The target is Ribokinase from Chytridiomycetes, and the binder is a 93-residue minibinder.

Target sequence: MSRVLCFGSVNVDDVFMVPHIVLTGETISSSEYKVHPGGKGANQSVALAKAGVDVHHAGRIGKDGVWVSDLMRSHGVKTDLLTVDDKKPSGRAIIQVSTADNDNAIVLLPGTNHAISLDDADRAIASFDRGDWVVLQNEINLDAANRVVEKAAEKGMIVVCNPAPCPSDFVQRFKLNHVDVLVLNASEASSLAAQFDVSHMEKSQDTTELETARHAVKLLLQRLEKLKIAIVTLGGDGAVACVRGTKGQVQTYHSPALPGVHLVDTTGAGDTFVGYFVASLVRSLSDDITRTASELLLDADVIRLALKMGTAAGGMACEREGAMPSIPLWEDVSKRLAHTK

Starting binder sequence: SPRRWSAEYEEEVERLEEESDEQQDNLYRKYSGFFSYSSGGSRSSRSRRASRRSGGRMSEEEAQEYWEEADEIQEEYSERLREAIEAEEEAQS

Computed backbone of the complex, before any changes:
């Protein structure tokens, strides 16, 4: 079975329930304090592990984040490539949640997520080979991310990028020319497409979310020659994939969202989608030893299954509170889909 | 890599893509009560917000029908694409 390197963030999220978001010069008391495991990298690693693939998480945490890595390992993530920094704190989000208006305010400390050395990056990628996968988000220092992406491409690995968040200068700062699979939400797709062509992002009345998404990702496929698959997640509208074929064609796929979802908490649904989409592709490759990854990425049945697994798992994650705790097991997603048939 | 496809092939593939995209768009619009639209003008954000919060709004039966129709669109496209590829390969031999 091909292995997956998830090169990304680990966070500790501190949540304060407050009567209102604190104002300049004010001191207020919170009514409740909660600490959650977080980081898009950590969530996507756990989703991959719960989907039954061999995943290693690489990155950097502080001593204050070791408990998150222990939790990741309890879900089957291999953390042998995760470096513990003796001095710097883990990435942290300080979150106020207002009981008065349900707004929030967030102070981010990037912490060790922005202290990943090039030596860390080289060590992370060293044991991976052709046919293996790397998955990245955008919560770590980009010099380390670019180092891994460049080396993964040199080795013939499959590079998956979820540019979340997608800043306005991302095209200049990240080596997108090495990416095989791109996964975005609707706002990230619009932001990224606009960095190539501002006029492309003018909205038309009565355009569906499907049409808007397809237009953005076809532009990305046009501008990024190595890109084979671009996916836009649409929340309750499901997900759209555009896939480049070897004969010059581009095929569009849409998977509606999982039916019958009783919404509790949408946190981590996107990370669950990414993990399950990739895991479905990895598992399909393992089930058919006669096909290469390049052939697999062109198979319509394989792509449709991966979209269906991603949207189903993402929907199921919404039925429980939290990000990491809400990620389903592969067996449970499969049972849910068999019931809906 | 050098391009090997004739202008006729490229034009046919573009036509097939456009037809398939239109069929998928029509299918999406057929189920429009379950999906969001992009808008250039402001609408009630409360109405759209409620729609997005529902997650998967289709019944199990409606989702099954959607997937079956989407599969038919994709299979028709794949068959016509295969025919276009075979014609191009024959013309090159």
């Amino acid at each position: 079975m091909s292995r997956v390197l998830c090169f990304g963030s680990v966070n500790v999220d501190d949540v304060f329930m407050v009567p209102h978001i604190v104002l300049t010069g004010e001191t207020i008391s919170s009514s409740e304090y909660k600490v959650h495991p977080g980081g898009k990298g950590a969530n996507q690693s756990v989703a991959l592990a719960k989907a039954g693939v061999d995943v290693h998480h690489a990155g950097r945490i502080g001593k204050d984040g070791v408990w998150v890595s222990d939790l990741m390992r309890s879900h089957g993530v291999k953390t042998d490539l995760l470096t513990v920094d003796d001095k710097k704190p883990s990435g942290r989000a300080i979150i106020q949640v207002s009981t008065a208006d349900n707004d929030n305010a967030i102070v981010l400390l990037p912490g060790t997520n922005h202290a990943i050395s090039l030596d860390d990056a080289d060590r992370a990628i060293a044991s991976f080979d052709r046919g293996d996968w790397v998955v990245l988000q955008n919560e770590i220092n980009l010099d380390a991310a670019n180092r891994v992406v460049e080396k993964a491409a040199e080795k013939g690995m499959i590079v998956v990028c979820n540019p979340a968040p997608c800043p306005s200068d991302f095209v200049q700062r990240f080596k997108l020319n090495h990416v095989d699979v791109l996964v975005l939400n609707a706002s990230e797709a619009s932001s990224l497409a606009a960095q190539f062509d501002v006029s492309h992002m003018e909205k038309s009345q009565d355009t569906t979310e499907l049409e808007t998404a397809r237009h953005a990702v076809k532009l990305l496929l046009q501008r990024l020659e190595k890109l084979k698959i671009a996916i836009v997640t649409l929340g309750g509208d499901g997900a759209v994939a555009c896939v480049r074929g070897t004969k010059g064609q581009v095929q569009t796929y849409h998977s509606p969202a999982l039916p019958g979802v009783h919404l509790v908490d949408t946190t981590g649904a996107g990370d669950t989608f990414v993990g399950y989409f990739v895991a479905s592709l990895v598992r399909s490759l393992s089930d058919d030893i006669t096909r290469t990854a390049s052939e697999l990425l062109l198979d319509a049945d394989v792509i449709r299954l991966a979209l269906k697994m991603g949207t189903a798992a993402g929907g199921m994650a919404c039925e429980r509170e939290g990000a990491m705790p809400s990620i389903p097991l592969w067996e449970d997603v499969s049972k849910r889909l068999a019931h809906t048939k | 890599s050098p391009r090997r496809w004739s202008a006729e092939y490229e034009e046919e593939v573009e036509r097939l893509e456009e037809e398939s995209d239109e069929q998928q768009d029509n299918l999406y619009r057929k189920y429009s009560g379950f999906f969001s639209y992009s808008s250039g003008g402001s609408r009630s954000s409360r109405s759209r917000r409620a729609s997005r919060r529902s997650g998967g709004r289709m019944s199990e039966e409606e989702a099954q029908e959607y997937w079956e129709e989407a599969d038919e669109i994709q299979e028709e496209y794949s068959e016509r694409l295969r025919e276009a590829i075979e014609a191009e390969e024959e013309a090159q031999s």

All the structures here are computed models, and every gain or loss in binding is likewise a prediction, not a laboratory measurement.

Q: The starting binder is the first running best. What happens if it takes three mutations at once: D21E in helix 1, S36Y in a loop and S54D in helix 2?

A: Together they are predicted to destabilize the complex, so the running best stays as it was. In the starting model, the binder's Asp21 forms salt bridges with the target's Arg214 and Lys218 and a hydrogen bond with its Thr252. The binder's Ser36 hydrogen-bonds to the target's Glu209 and Asp237, while Ser54 has no steady contact. The triple mutant has no reliably placed interface, so its new contacts can't be read. Nor can the harm be pinned on any one of the three.

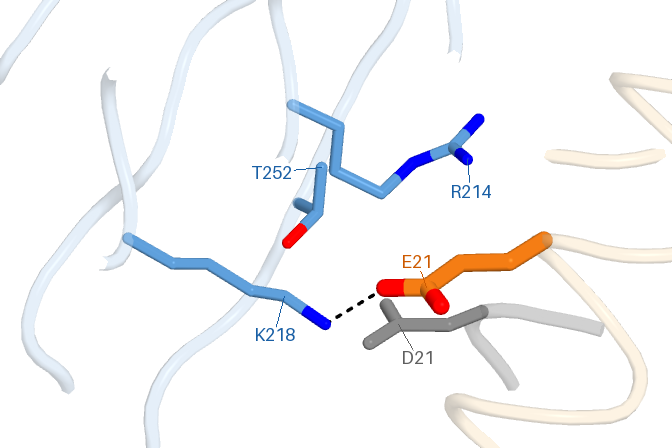
D21E on the binder, with the target's Arg214, Lys218 and Thr252; the old side chain is gray, the new one orange and the target's residues blue. Each close-up shows one of several predicted models, with close polar atoms joined by dashes; the text follows the consensus of the predictions, so the two can differ.

Q: Helix 3 of the binder carries Tyr77. What does Y77H, which swaps one aromatic ring for a smaller, more polar one, do to the running best?

A: It is predicted to be harmless, making no real difference, and the running best is kept unchanged. Tyr77 rests against the target's Gln251. His77 makes only light contact with Gln251 and Val250, but the pose shifts and the neighboring Ser78 gains a hydrogen bond to Gln251. That new bond may offset the thinner contact.

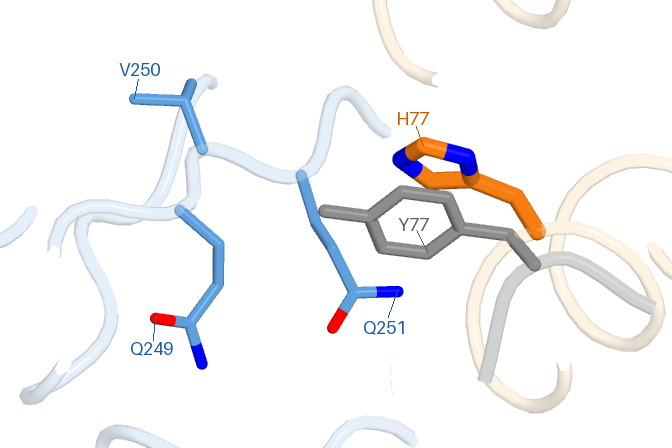
Y77H on the binder, with the target's Gln249, Val250 and Gln251.

Q: Ser20 sits in helix 1 and has no steady contact with the target. What does the mutation S20D do, putting a negative charge there?

A: It is expected to help, and this design becomes the running best. Asp20 itself only grazes the target's Thr252. More changes around it: as the pose shifts, the binder's Gln24 gains a hydrogen bond to the backbone of Thr252, and its Trp67 comes to rest on the target's Ser255. The benefit may therefore come mostly from the resettled pose, though the contacts don't prove it.

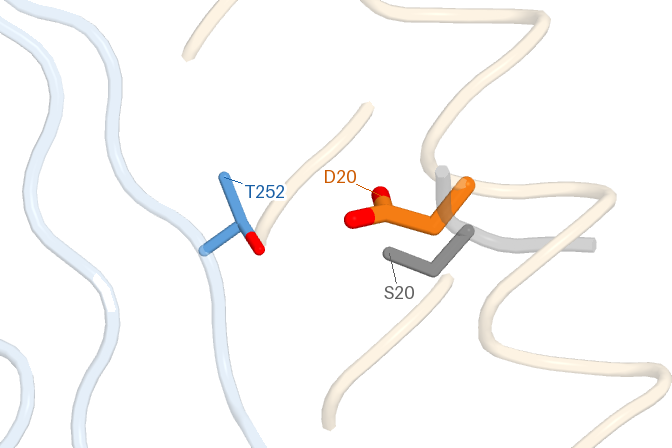
S20D on the binder, with the target's Thr252.

Q: In helix 3, the small Ala63 touches the target's Pro259. How does the running best respond to A63W, which puts a large aromatic side chain in its place?

A: The mutation is predicted to stabilize the complex, and the running best now carries Trp63. The new side chain reaches the target's Pro256, Pro259, Lys308, Leu337 and Thr340, and also hydrogen-bonds to the backbone of Ala257. Two contacts go elsewhere: Tyr77's hydrogen bond to the backbone of Val250, and Glu89's packing against Lys247. A broad aromatic surface probably suits this largely nonpolar patch well enough to outweigh them.

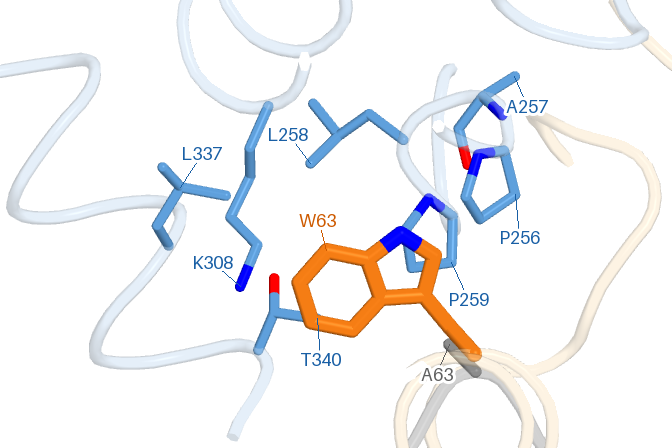
A63W on the binder, with the target's Pro256, Ala257, Leu258, Pro259, Lys308, Leu337 and Thr340.

Q: Glu17 lies in helix 1, facing the target. What if E17L replaces its charged side chain with a greasy one?

A: This design is expected to hurt binding, and the running best is retained. Glu17 hydrogen-bonds to the backbone of the target's Val250 and lies against that residue. Leu17 loses both interactions and settles against the target's Lys218 instead. Tyr77 picks up a hydrogen bond to the Val250 backbone, but evidently not enough to compensate. The likely reason is that leucine's side chain cannot hydrogen-bond.

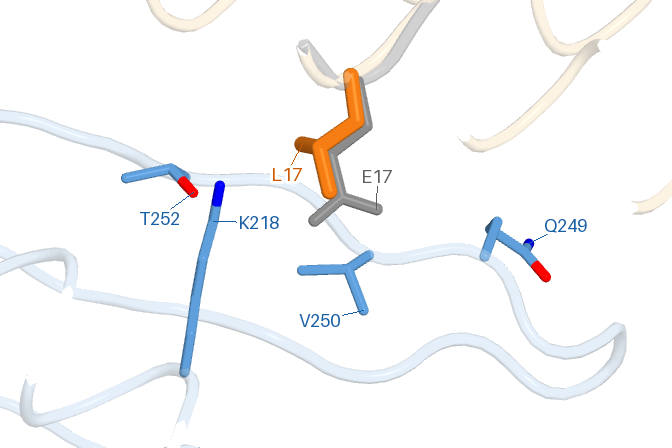
E17L on the binder, with the target's Lys218, Gln249, Val250 and Thr252.

Q: Near the start of helix 3 is Glu60. What does E60D do, keeping the negative charge but shortening the side chain?

A: It is predicted to be harmful, so the running best does not change. Glu60 lies against both Pro259 and Thr340 of the target, whereas Asp60 keeps only Thr340. Tyr77 again gains its hydrogen bond to the Val250 backbone, without rescuing the design. With the charge unchanged, the shorter reach is the probable culprit.

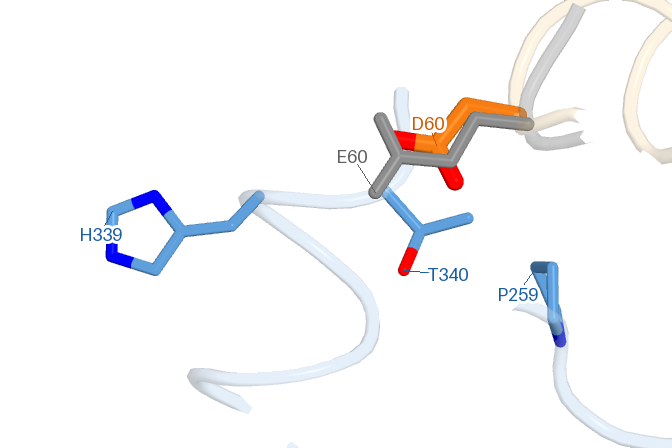
E60D on the binder, with the target's Pro259, His339 and Thr340.

Q: Tyr37 belongs to the loop after helix 1. What follows from Y37A, which removes nearly all of its side chain?

A: Very little: the mutation is predicted to be harmless, and the running best stays in place. Tyr37 touches only the target's Gly236 in this model, and Ala37 has no steady contact at all. Meanwhile Tyr77 gains a hydrogen bond to the Val250 backbone. The tyrosine's contact was probably too slight to matter much.

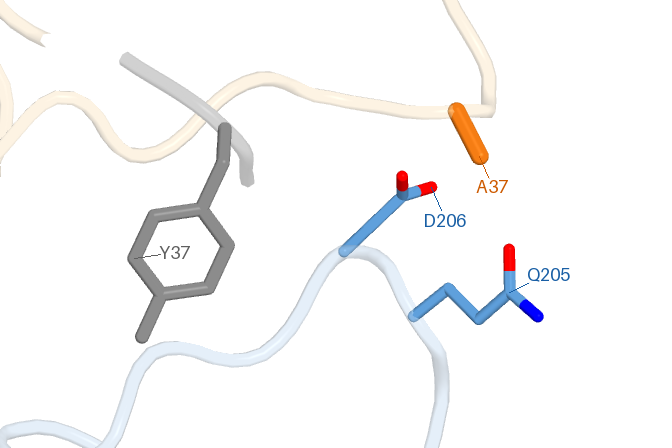
Y37A, with the old binder laid onto the new pose, near the target's Gln205 and Asp206.

Q: Trp67 is one turn of helix 3 beyond Trp63. What does W67Q do to the running best, trading a large aromatic for a mid-sized polar side chain?

A: It is predicted to be helpful, and the running best now has Gln67. The tryptophan touches the target's Ser255, Pro256, Arg304 and Lys308; the glutamine keeps only Pro256. As the pose shifts, the binder's Ser36 gains hydrogen bonds to Asp237 and Tyr37 reaches Thr208, while Glu17, Tyr28 and Met58 each lose a contact. A polar side chain may be more at ease beside those charged residues, but the contacts alone don't settle why this design improves.

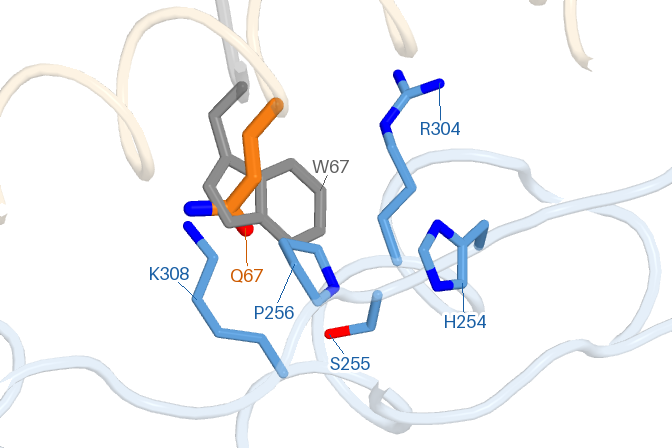
W67Q on the binder, with the target's His254, Ser255, Pro256, Arg304 and Lys308.

Q: Gly55 is in a loop, at the fringe of the interface. What does G55S change by adding a small polar side chain?

A: Nothing of note: it is predicted to be harmless, leaving the running best as it was. Gly55 only brushes the target's Gly236, and Ser55 has no steady contact. So slight a touch probably contributes little either way.

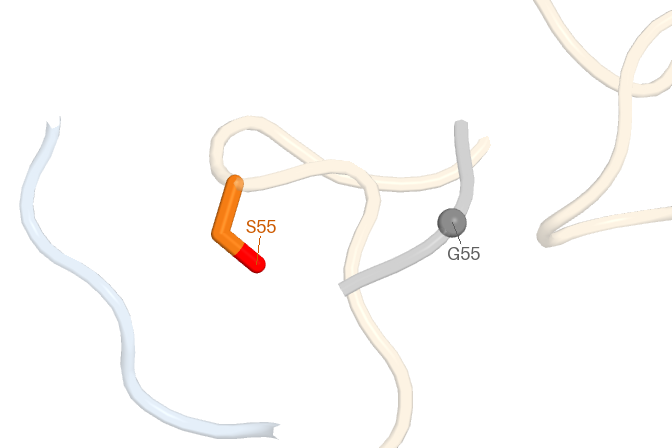
G55S, with the old binder laid onto the new pose; no target residue is close enough to be drawn.

Q: Tyr9 sits near the start of helix 1. How does Y9H, another exchange of tyrosine for histidine, affect the running best?

A: It is predicted to destabilize the complex severely, and the running best stands. Tyr9 lies against the target's Lys247 and hydrogen-bonds to its backbone; His9 keeps neither interaction. The binder's Val13 also loses its contact with Gln249, and a new hydrogen bond from Ser38 to Thr207 does not make up for it. Histidine's smaller side chain probably cannot replace what tyrosine provides here.

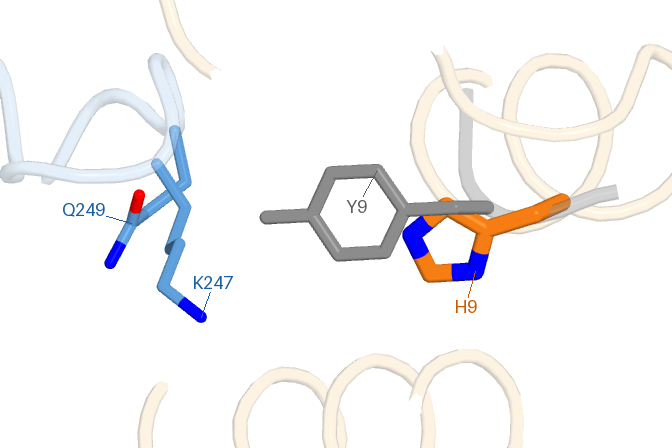
Y9H on the binder, with the target's Lys247 and Gln249.

Q: Tyr66 is in the middle of the binding face of helix 3. What does Y66S do, leaving a hydroxyl group but no ring?

A: It is expected to hurt binding badly, so the running best is not replaced. Tyr66 hydrogen-bonds to the target's His254 and lies against both His254 and Pro256, while Ser66 only skims Pro256. Phe35 also loses His254, and Ser36 loses its hydrogen bonds to Asp237. New contacts from Tyr28 and Met58 do not offset this. Serine most likely lacks the size and aromatic surface this spot uses.

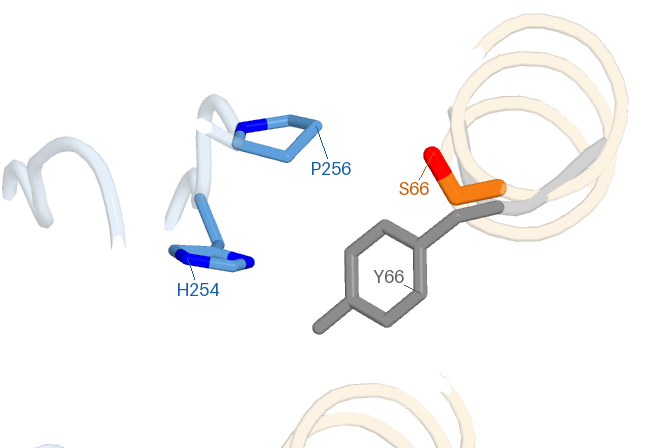
Y66S on the binder, with the target's His254 and Pro256.

Q: Arg29 lies toward the end of helix 1. What happens with R29K, which exchanges one positive side chain for another?

A: The design is predicted to be harmless, neither gaining nor losing appreciably, and the running best carries on. Arg29 lies against the target's Thr208 and forms a salt bridge with its Glu211. Lys29 keeps Thr208 but loses the salt bridge. That bridge may be worth little here, since losing it costs almost nothing in the prediction.

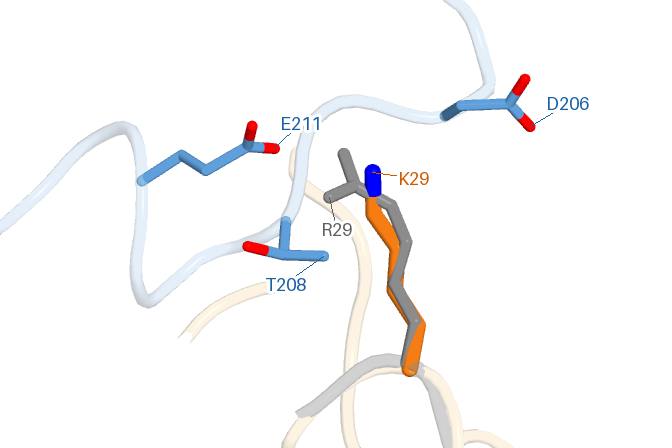
R29K on the binder, with the target's Asp206, Thr208 and Glu211.

Q: What if helix 3 takes three mutations together: Q64N, Q74E and Y77H?

A: The trio is predicted to stabilize the complex, and this design becomes the running best. Asn64 now grazes the target's Thr340 and Lys341. Gln74 touches Tyr253 and hydrogen-bonds to Arg304; Glu74 keeps Tyr253, forms a salt bridge with Arg304 and hydrogen-bonds to the backbone of His254. His77 retains both of Tyr77's interactions, with Gln251 and the Val250 backbone. The negative charge opposite Arg304 is a plausible source of the gain, but no design tests it alone.

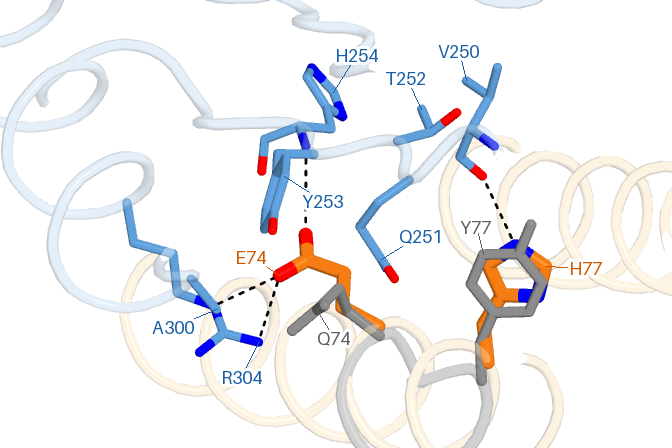
Q74E and Y77H on the binder, with the target's Val250, Gln251, Thr252, Tyr253, His254, Ala300 and Arg304.

Q: Arg43 is in a loop and has no steady contact with the target. What does R43N do, removing its positive charge?

A: It is predicted to be harmless, with no clear shift in either direction, and the running best remains. Asn43 gains a hydrogen bond to the target's Asp103, while the binder's Phe35 loses its contact with Pro256. The gain and the loss may roughly cancel.

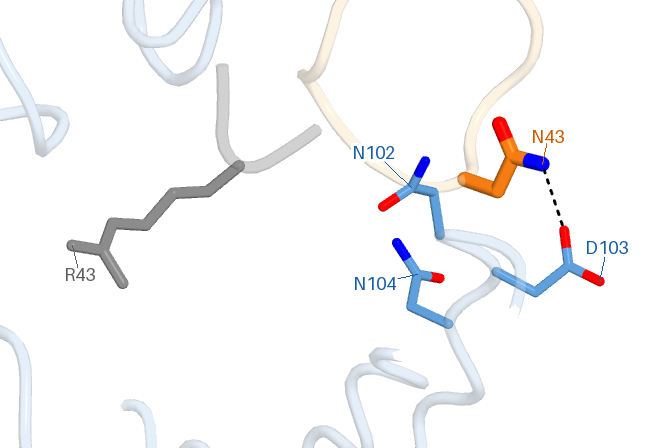
R43N, with the old binder laid onto the new pose, near the target's Asn102, Asp103 and Asn104.

Q: What becomes of the running best with F35M in a loop and Q67E and S78L in helix 3, all at once?

A: The combination is predicted to be very harmful, and the running best is unchanged. Before it, Phe35 contacts the target's Asp237, His254 and Pro256, Gln67 lies against Pro256, and Ser78 just grazes Gln251. The mutant's interface is not reliably placed, so its contacts explain nothing, and the three mutations cannot be judged separately.

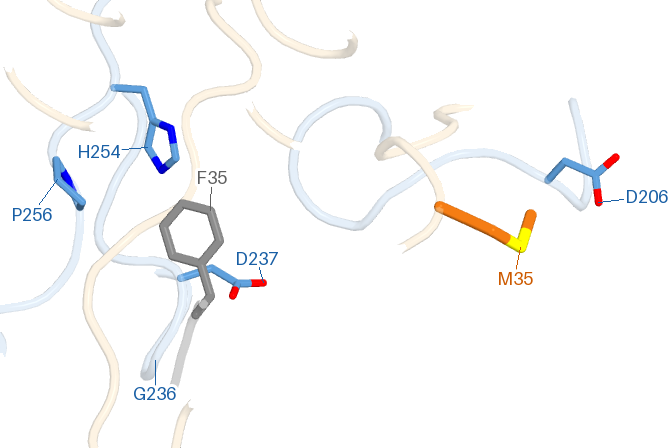
F35M, with the variant laid onto the earlier design's pose, near the target's Asp206, Gly236, Asp237, His254 and Pro256.

The overall best is the design carrying S20D, A63W, Q64N, W67Q, Q74E and Y77H, which is predicted to bind far better than the starting binder.

Final binder sequence: SPRRWSAEYEEEVERLEEEDDEQQDNLYRKYSGFFSYSSGGSRSSRSRRASRRSGGRMSEEEWNEYQEEADEIEEEHSERLREAIEAEEEAQS

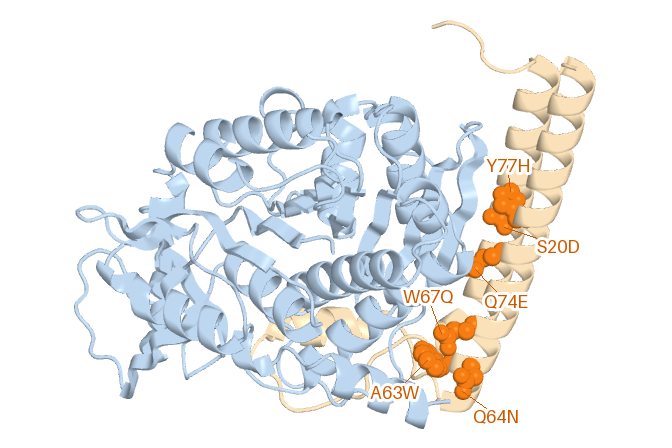
The whole final complex, with the target pale blue, the binder pale orange and the side chains that differ from the start shown as orange spheres.

What does this target want from a binder? The predictions favor tyrosine at two positions above all: Tyr9, against the target's Lys247, and Tyr66, against His254 and Pro256. The one replacement tried at each, histidine at 9 and serine at 66, is predicted to be very costly. Position 63 favors a large aromatic that can cover Pro256, Pro259, Leu337 and Thr340.

Acidic side chains suit several places. Glu17 should keep its hydrogen bond to the Val250 backbone, which leucine cannot make, and Glu60 seems to need its full length. Glu74, facing Arg304, looks favorable, though it was tested only in company. Asp21 and Asp25 pair with Arg214 in the final model, but Asp21 was changed only within a group and Asp25 never, so their value is less certain.

Bulk is not welcome everywhere: at position 67, glutamine is predicted to do better than tryptophan. Phe35 makes several contacts, yet its importance is unproven, because it too was changed only in a group. Positions 29, 37, 43 and 55 tolerated the single mutations tried, and 77 accepted histidine, so they offer room for change. What the predictions advise against is trimming the key tyrosines, putting a greasy side chain at 17 or shortening the one at 60.